Mutating a minibinder against a LeuA dimerisation domain

The target was a Myxococcota protein containing the allosteric (dimerisation) domain of 2-isopropylmalate synthase, LeuA.

Target sequence: MTQRPEQNLDIIKRALGADYLEHRILGLVLEEDFETGQSTVRVDLSDPDGNNRYTVEGTGVGLVDALTHALLSRFAPEYRSLETIEFTGFDVQAKFDTKNERSGADAIGVVSLEVRNSEGQVFTFADSSRSIASSAARAVLAAVEYFVNSERAYVSLYRALRDAKERDRPDLVARYTRELAEVVKSTSYTEVIERIKSELD

Starting binder: MKFSGKFESEEKFRVKSKKEAFFLIHQFQLLFLMVASAMYRIARRRRRRDDDDDDDGTVDAHLRFRYDPDSGILRPKIIVEAN

Modelled complex:
């Protein structure tokens, strides 16, 4: 069953406001060792303003595997939802103009990643640019950020719901219950939800 | 030798692990680049030969993978078309 991320992102962004976690990729280095078949990536990240710079590193077989290790392993210890997803698809599309003698260097590509959660729901993340490697990195980052922010939004909404119940505000209880249901339905954090509930209680 | 304007390959593999799947993905990425480059060069050579041709030539390239970790089935697909 295919998810509709646009609807979910609106709820997530409203729930988090300024706490919405977002990164900017500043640079990417790919190294391949042909004898071992291992790829290593280093991805330079910052906040959206270009501040708070740091680097993540990962290894794997090929670019996408190394990128997922770099980005998922960096965030997965803090966000258990990232341990429940699998990458199940990858698309690259490009169009080369044969009239331009240098068009091979100018081609714009679209990279699309398919991710499946533990409940079989499928999510798609895409990016386009003149660099397939850069677009792959941004697509993996988009997947990581989606699940990270979904988990953060769940915690925020759960606390808001509990507070609304304590203040005897049935209008807010109805709203937050609906918004929580949408976040859970679109991300399917069954194992993570049980952990969050136990920690917040 | 007559050149076709389209290359298409669709395969099915059963892999033992995610590492094996990504290895095949890497190999198909290399094949994809070689095929797209070759078709681009052929399309440009034909355009030069047909100097009066008003054809607005492009090479459209699409690489796709689908991997099912439950069954271990990997389905790579390559389509490269000179238009």
């Amino acid at each position: 069953m295919t998810q509709r991320p646009e609807q979910n992102l609106d709820i997530i962004k409203r729930a988090l406001g300024a706490d919405y976690l977002e990164h900017r990729i500043l640079g990417l280095v790919l190294e391949e060792d042909f004898e071992t078949g291992q790829s290593t990536v280093r991805v330079d990240l910052s906040d959206p303003d270009g501040n708070n710079r740091y680097t993540v590193e990962g290894t794997g077989v090929g670019l996408v595997d190394a990128l997922t290790h770099a980005l998922l392993s960096r965030f997965a210890p803090e966000y258990r939802s990232l341990e429940t997803i699998e990458f199940t698809g990858f698309d690259v599309q490009a169009k080369f103009d044969t009239k331009n003698e240098r068009s091979g260097a100018d081609a714009i590509g679209v990279v699309s990643l398919e991710v499946r959660n533990s409940e079989g729901q499928v999510f798609t993340f895409a990016d386009s640019s003149r660099s397939i490697a850069s677009s792959a990195a941004r697509a993996v980052l988009a997947a990581v950020e989606y699940f990270v922010n979904s988990e953060r939004a769940y915690v925020s909404l759960y606390r808001a719901l509990r507070d609304a119940k304590e203040r005897d505000r049935p209008d807010l209880v109805a709203r937050y219950t609906r918004e929580l249901a949408e976040v859970v339905k679109s991300t399917s954090y069954t194992e993570v939800i049980e952990r969050i509930k136990s920690e917040l209680d | 030798m007559k050149f076709s304007g389209k290359f298409e390959s669709e395969e099915k593999f059963r892999v033992k692990s995610k590492k094996e799947a990504f290895f095949l993905i890497h190999q198909f990425q290399l094949l994809f680049l070689m095929v797209a480059s070759a078709m681009y060069r052929i399309a440009r050579r034909r355009r030069r030969r047909d100097d009066d041709d008003d054809d607005d030539g492009t090479v459209d390239a699409h690489l796709r993978f689908r991997y099912d970790p439950d069954s271990g089935i990997l389905r790579p697909k390559i389509i490269v078309e000179a238009n």

All structures were computed, and each change in binding reflects how a model rated the variant's predicted interface, not a measurement.

Step 1. Phe22Gly and Arg44Leu, both in the binder's first helix, left predicted affinity about the same. Phe22 had rested against target Val61 and Asp65, whereas glycine only grazed Val61. Leu44 stayed against target Thr98 and Glu101 but could not make arginine's hydrogen bonds to the Thr98 and Asn100 backbone. New salt bridges, from binder Lys18 to target Asp65 and binder Arg48 to target Glu101, may have compensated. The starting design remained the running best.

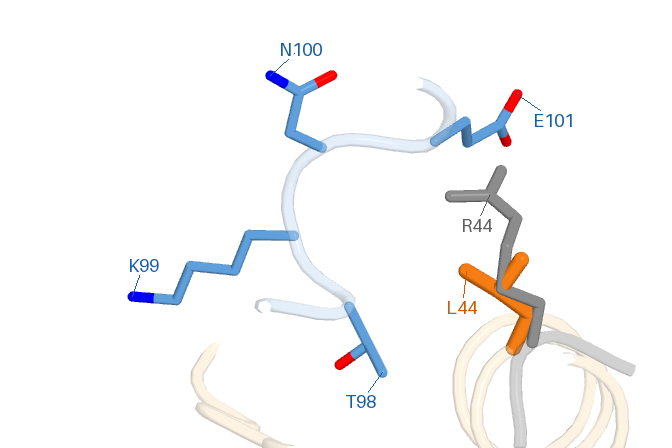
Arg44Leu beside target residues Thr98 to Glu101, with the old side chain gray, the new one orange and the target's residues blue. These views use one predicted model apiece and draw its polar contacts as dashes; the text follows the consensus of the predictions, so the two can differ.

Step 2. Ala61Glu ranked far worse and was dropped. Ala61 lay in the binder's second strand, which paired with a target strand, and its backbone hydrogen-bonded to target Ala94. The variant could not be placed reliably on the target. A long, charged side chain probably fitted poorly within this close pairing.

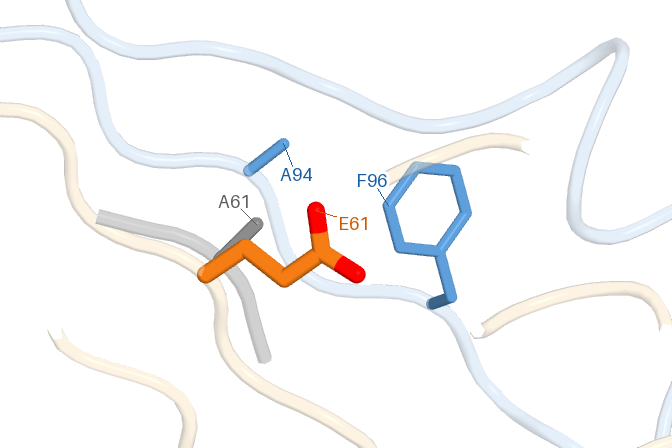
Ala61Glu with target Ala94 and Phe96.

Step 3. With Lys18Gln and Ala21Phe, predicted affinity increased. Neither helix position had touched the target consistently before. Gln18 now lay against target Glu86 and Phe87 and hydrogen-bonded to the Phe87 backbone, while Phe21 covered target Phe87, Thr88 and Gly89. Binder Phe22 traded target Val61 for Phe87, binder Ile25 reached target Phe90, and binder Lys19 formed a salt bridge with target Asp65. The pair seemed to anchor the helix on an aromatic patch, although their separate contributions were unknown. Both entered the running best.

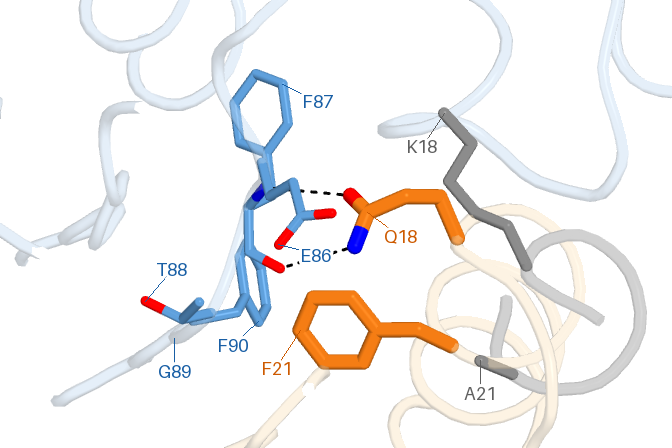
Lys18Gln and Ala21Phe with target residues Glu86 to Phe90.

Step 4. Gln18Leu with Arg66Phe was predicted to impair binding severely, and neither was kept. No dependable complex emerged. Leucine could not supply Gln18's hydrogen bond to target Phe87, and phenylalanine could not replace the salt bridges from Arg66, in the binder's strand, to target Asp91 and Glu114. Either loss might have been responsible.

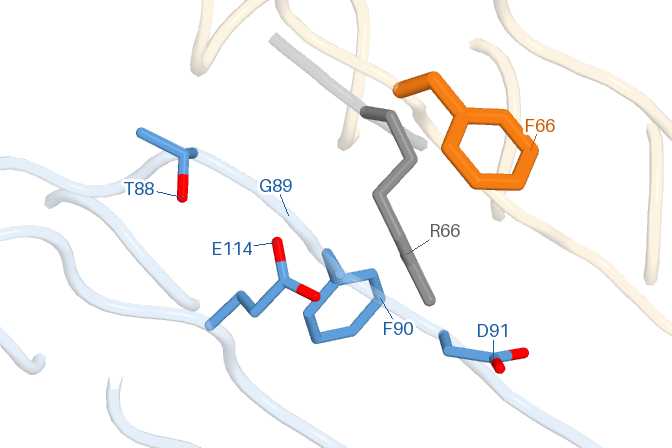
Arg66Phe with target Asp91, Glu114 and nearby strand residues.

Step 5. Phe22Met and Arg66Lys brought a large decrease in predicted affinity and were discarded. Methionine touched the same target residues as the ring had: Val64, Asp65 and Phe87. Lys66 kept the salt bridge to target Glu114 but not to Asp91, and binder Asp68 lost its bridge to target Arg116. Weaker charge pairing may have contributed, but the mutations' effects could not be separated here.

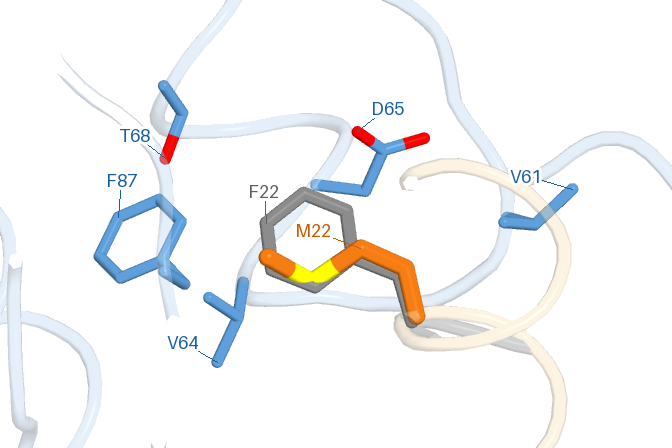
Phe22Met with target Val64, Asp65 and Phe87.

Step 6. The combination of Phe22Met and Asp70Glu ranked worse, so the running best stood. Met22 again kept the ring's partners, and Glu70, in a binder loop, preserved the salt bridge to target Arg116. However, binder Asp68 and Pro69 lost their contacts with Arg116, and binder His62 lost its hydrogen bond to target Asp91. The visible losses thus lay outside the mutated positions.

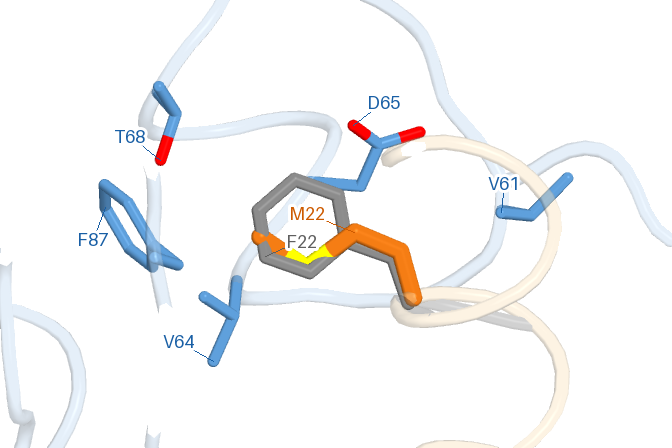
Phe22Met near target Val61, Val64, Asp65, Thr68 and Phe87.

Step 7. Phe22Lys, Asp55Gln and Leu63Tyr together ranked far worse and were rejected. The model found no reliable binding arrangement. Loop residue Asp55 had only brushed target Lys99, so the other mutations were likelier causes. Lysine put a charge where Phe22 had met target Val64 and Phe87, and tyrosine added bulk where the binder's backbone paired with target Val92.

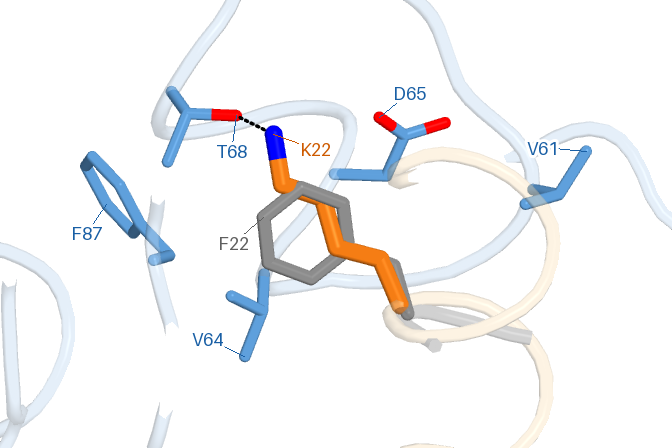
Phe22Lys with target Val64, Asp65 and Phe87.

Step 8. Phe22Met alone decreased predicted affinity and was not adopted. Its contacts with target Val64, Asp65 and Phe87 persisted, but binder Gln18 no longer lay against Phe87, and the His62 and Asp68 links to target Asp91 and Arg116 disappeared. With the helix now against Phe87, a flat ring perhaps seated it better than a flexible chain. This mutation could also account for the decline in step 6 and part of that in step 5.

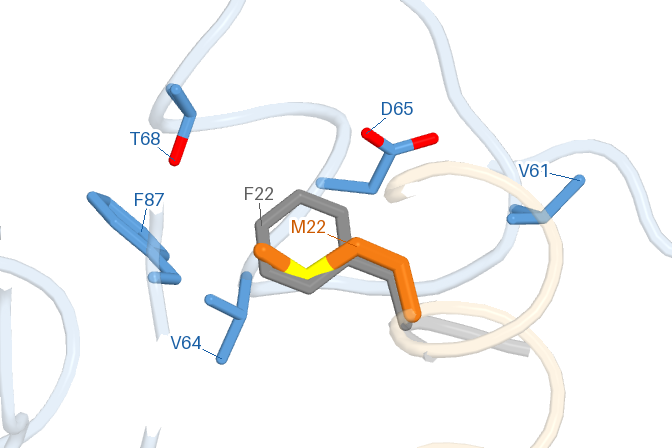
Phe22Met on the target surface around Val64 and Phe87.

Step 9. Phe65Leu was predicted to improve binding. Like the phenylalanine, Leu65 paired with the backbone of target Phe90 and leaned against that residue. Other binder residues gained contacts: Leu63 with target Phe90, Ile25 with target Val64, and Phe22 with target Thr68. The smaller hydrophobic side chain probably let helix and strand settle more closely around Phe90. This became the running best.

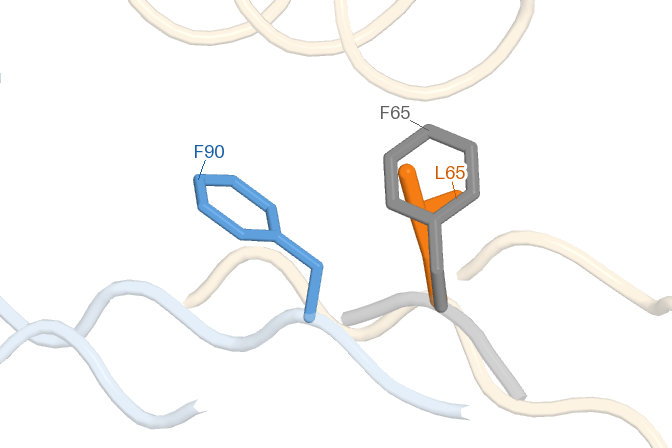
Phe65Leu with target Phe90.

Step 10. Arg44Leu and Arg47Lys made no real difference to the ranking and were not retained. Leu44 still touched target Thr98 but gave up arginine's backbone hydrogen bonds and its salt bridge to target Glu101. Arg47 had sat close to the like-charged target Lys99, whereas Lys47 hydrogen-bonded to the backbone of Thr98 and Lys99. As in step 1, Arg44's polar contacts appeared replaceable.

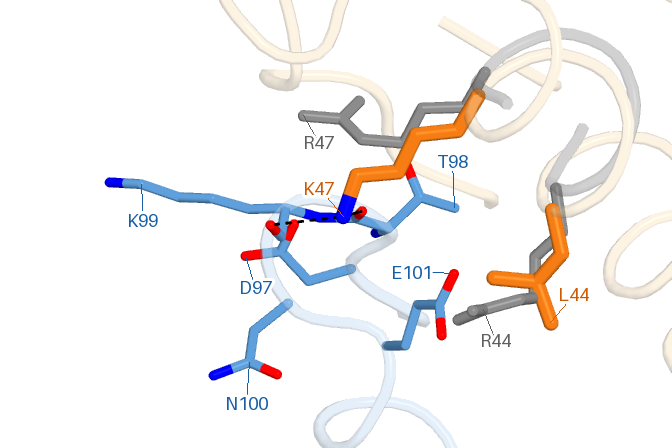
Arg44Leu and Arg47Lys with target residues Asp97 to Glu101.

Step 11. After Phe32Tyr, predicted affinity was essentially unchanged, as was the running best. Either ring on the binder's helix rested on target Val92, and the hydroxyl found no target partner. Binder Asp60 lost a salt bridge to target Lys95, and binder Tyr67 lost hydrogen bonds to target Glu86 and Phe87, without evident cost.

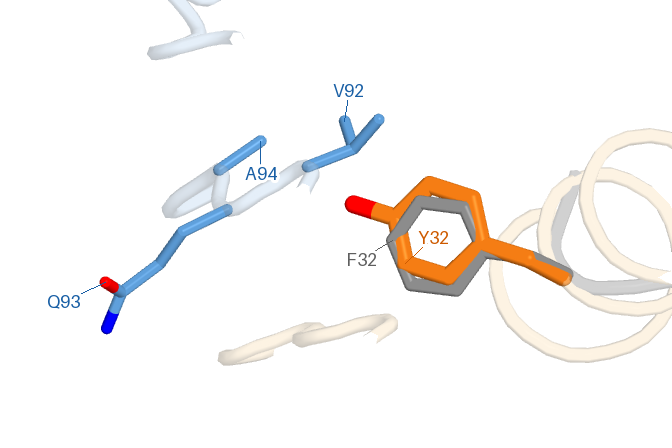
Phe32Tyr with target Val92, Gln93 and Ala94.

Step 12. Asp55Asn ranked level with the running best and was set aside. Aspartate had been at the edge of contact with target Lys99, and asparagine made no lasting contact. Although binder Arg44 and Arg47 also lost contacts with target Thr98, the charge on this peripheral loop residue seemed to matter little.

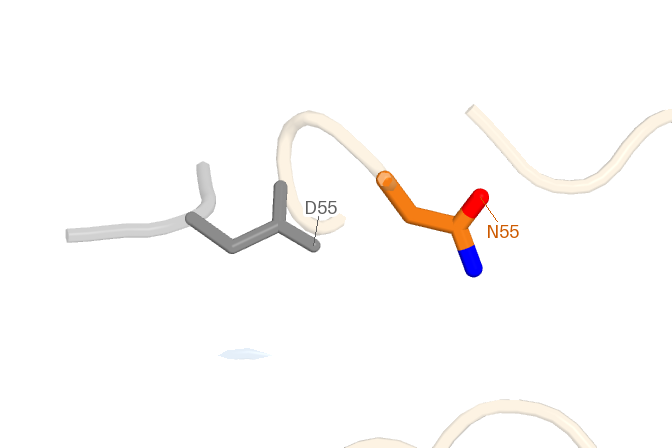
Asp55Asn, with the old binder laid onto the new pose and no target residue near enough to draw.

Step 13. Predicted affinity fell sharply with Phe22Glu, Asp55Tyr and Arg66Phe, and none was carried forward. Glu22 lost the ring's contacts with target Val64 and Thr68 and placed a negative charge beside target Asp65. Phe66 forfeited the salt bridges to target Asp91 and Glu114, while Tyr55 only skimmed target Thr98 and Lys99. Repulsion and lost charge pairing were both plausible causes.

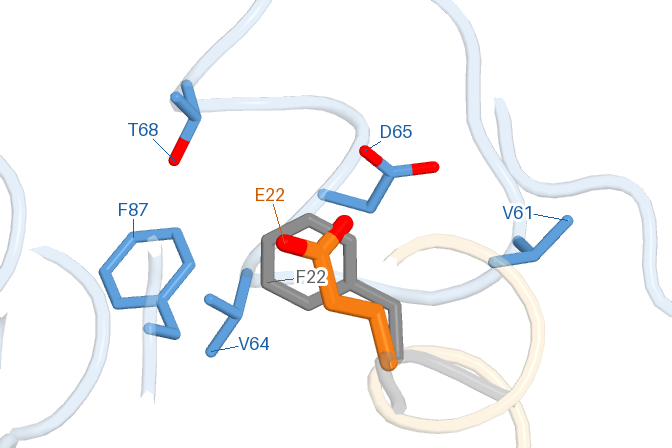
Phe22Glu with target Val64, Asp65, Thr68 and Phe87.

Step 14. Phe22His, Tyr40Phe and Asp53Gln had little net effect on predicted binding, and the running best was kept. His22 held target Val64, Asp65 and Phe87, though not Thr68, consistent with a ring suiting this site. Phe40 stayed against target Phe96 and Thr98 without tyrosine's hydrogen bond to the Asn100 backbone. Gln53 lost the backbone hydrogen bond that Asp53 had made to target Lys99. These polar links appeared dispensable in this combination.

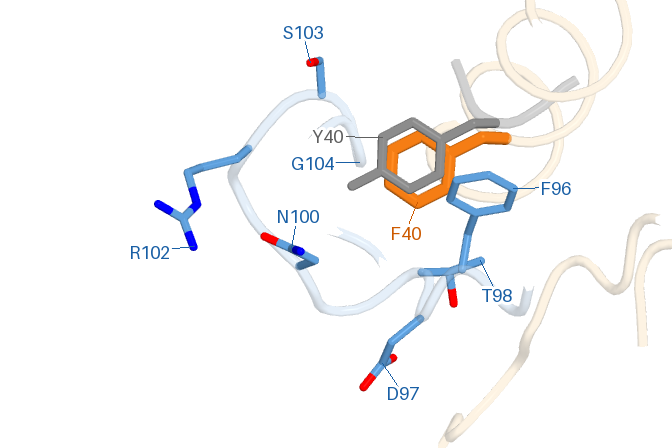
Tyr40Phe with target Phe96, Thr98, Asn100 and Ser103.

Step 15. Ile25Leu, Gln29Leu and Phe32Tyr ranked better and formed the new running best. Leu25 kept target Val64 and Phe90, and Tyr32 kept target Val92. Gln29 had scarcely reached target Phe90 and Ile132, but Leu29 sat against Ile132, a better match for that nonpolar side chain. Binder His26 gained hydrogen bonds to target Glu32 and the backbone of target Leu63. Since Phe32Tyr alone had been neutral, the gain probably came from one or both leucines.

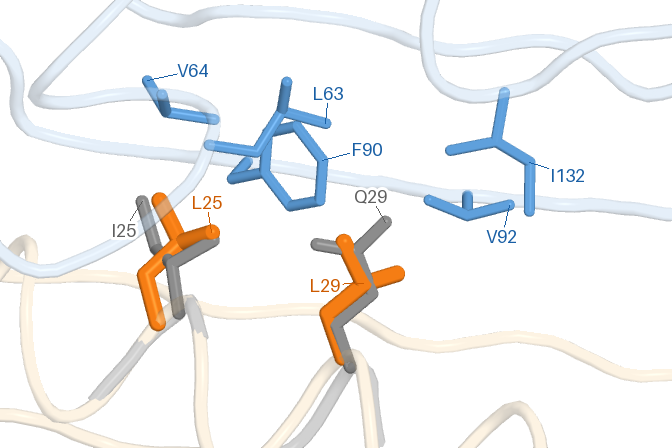
Ile25Leu and Gln29Leu with target Val64, Phe90 and Ile132.

Step 16. Gln27Lys, Arg66Lys and Tyr67Trp left the ranking about where it was and were not taken up. Binder position 27 stayed clear of the target, and Trp67 preserved tyrosine's backbone pairing and contact with target Thr88. Lys66 bridged to target Glu114 only. The Asp91 bridge was therefore apparently not essential here, despite the large drop in step 5.

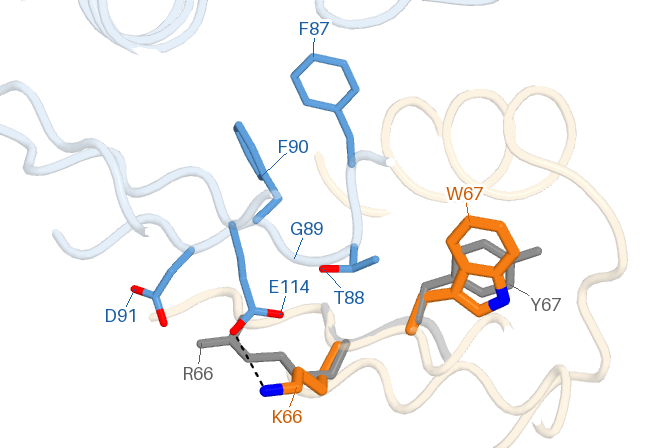
Arg66Lys and Tyr67Trp with target Thr88, Asp91 and Glu114.

The best design overall came from step 15 and carried Lys18Gln, Ala21Phe, Ile25Leu, Gln29Leu, Phe32Tyr and Phe65Leu. It ranked far better than the start, with a confidently predicted interface.

Final binder: MKFSGKFESEEKFRVKSQKEFFFLLHQFLLLYLMVASAMYRIARRRRRRDDDDDDDGTVDAHLRLRYDPDSGILRPKIIVEAN

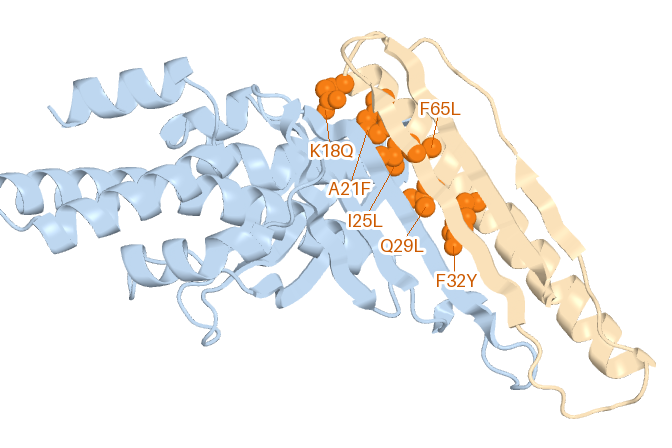
The final complex, with the target pale blue, the binder pale orange and side chains that differ from the start as orange spheres.

The predictions favored a binder that paired a strand with target residues Thr88 to Thr98 and laid a helix over the adjoining hydrophobic surface. On the strand, they favored alanine over glutamate at binder position 61 and leucine over phenylalanine at 65. A positive residue at 66 suited target Asp91 and Glu114, and acidic residues at 68 and 70 faced target Arg116.

On the helix, the favored set was Gln18 and Phe21 against target Phe87, a ring at 22, and leucines at 25 and 29 against target Val64, Phe90 and Ile132. Aromatic residues at 32 and 40 covered target Val92 and Phe96. Binder positions near the target's Thr98 to Glu101 loop were more forgiving.

Besides Ala61Glu, the clearest mutation to avoid was Phe22Met. A charge at binder position 22, tyrosine at 63, leucine at 18 and phenylalanine at 66 appeared only in combinations with much lower predicted affinity, so each remained suspect without being individually implicated.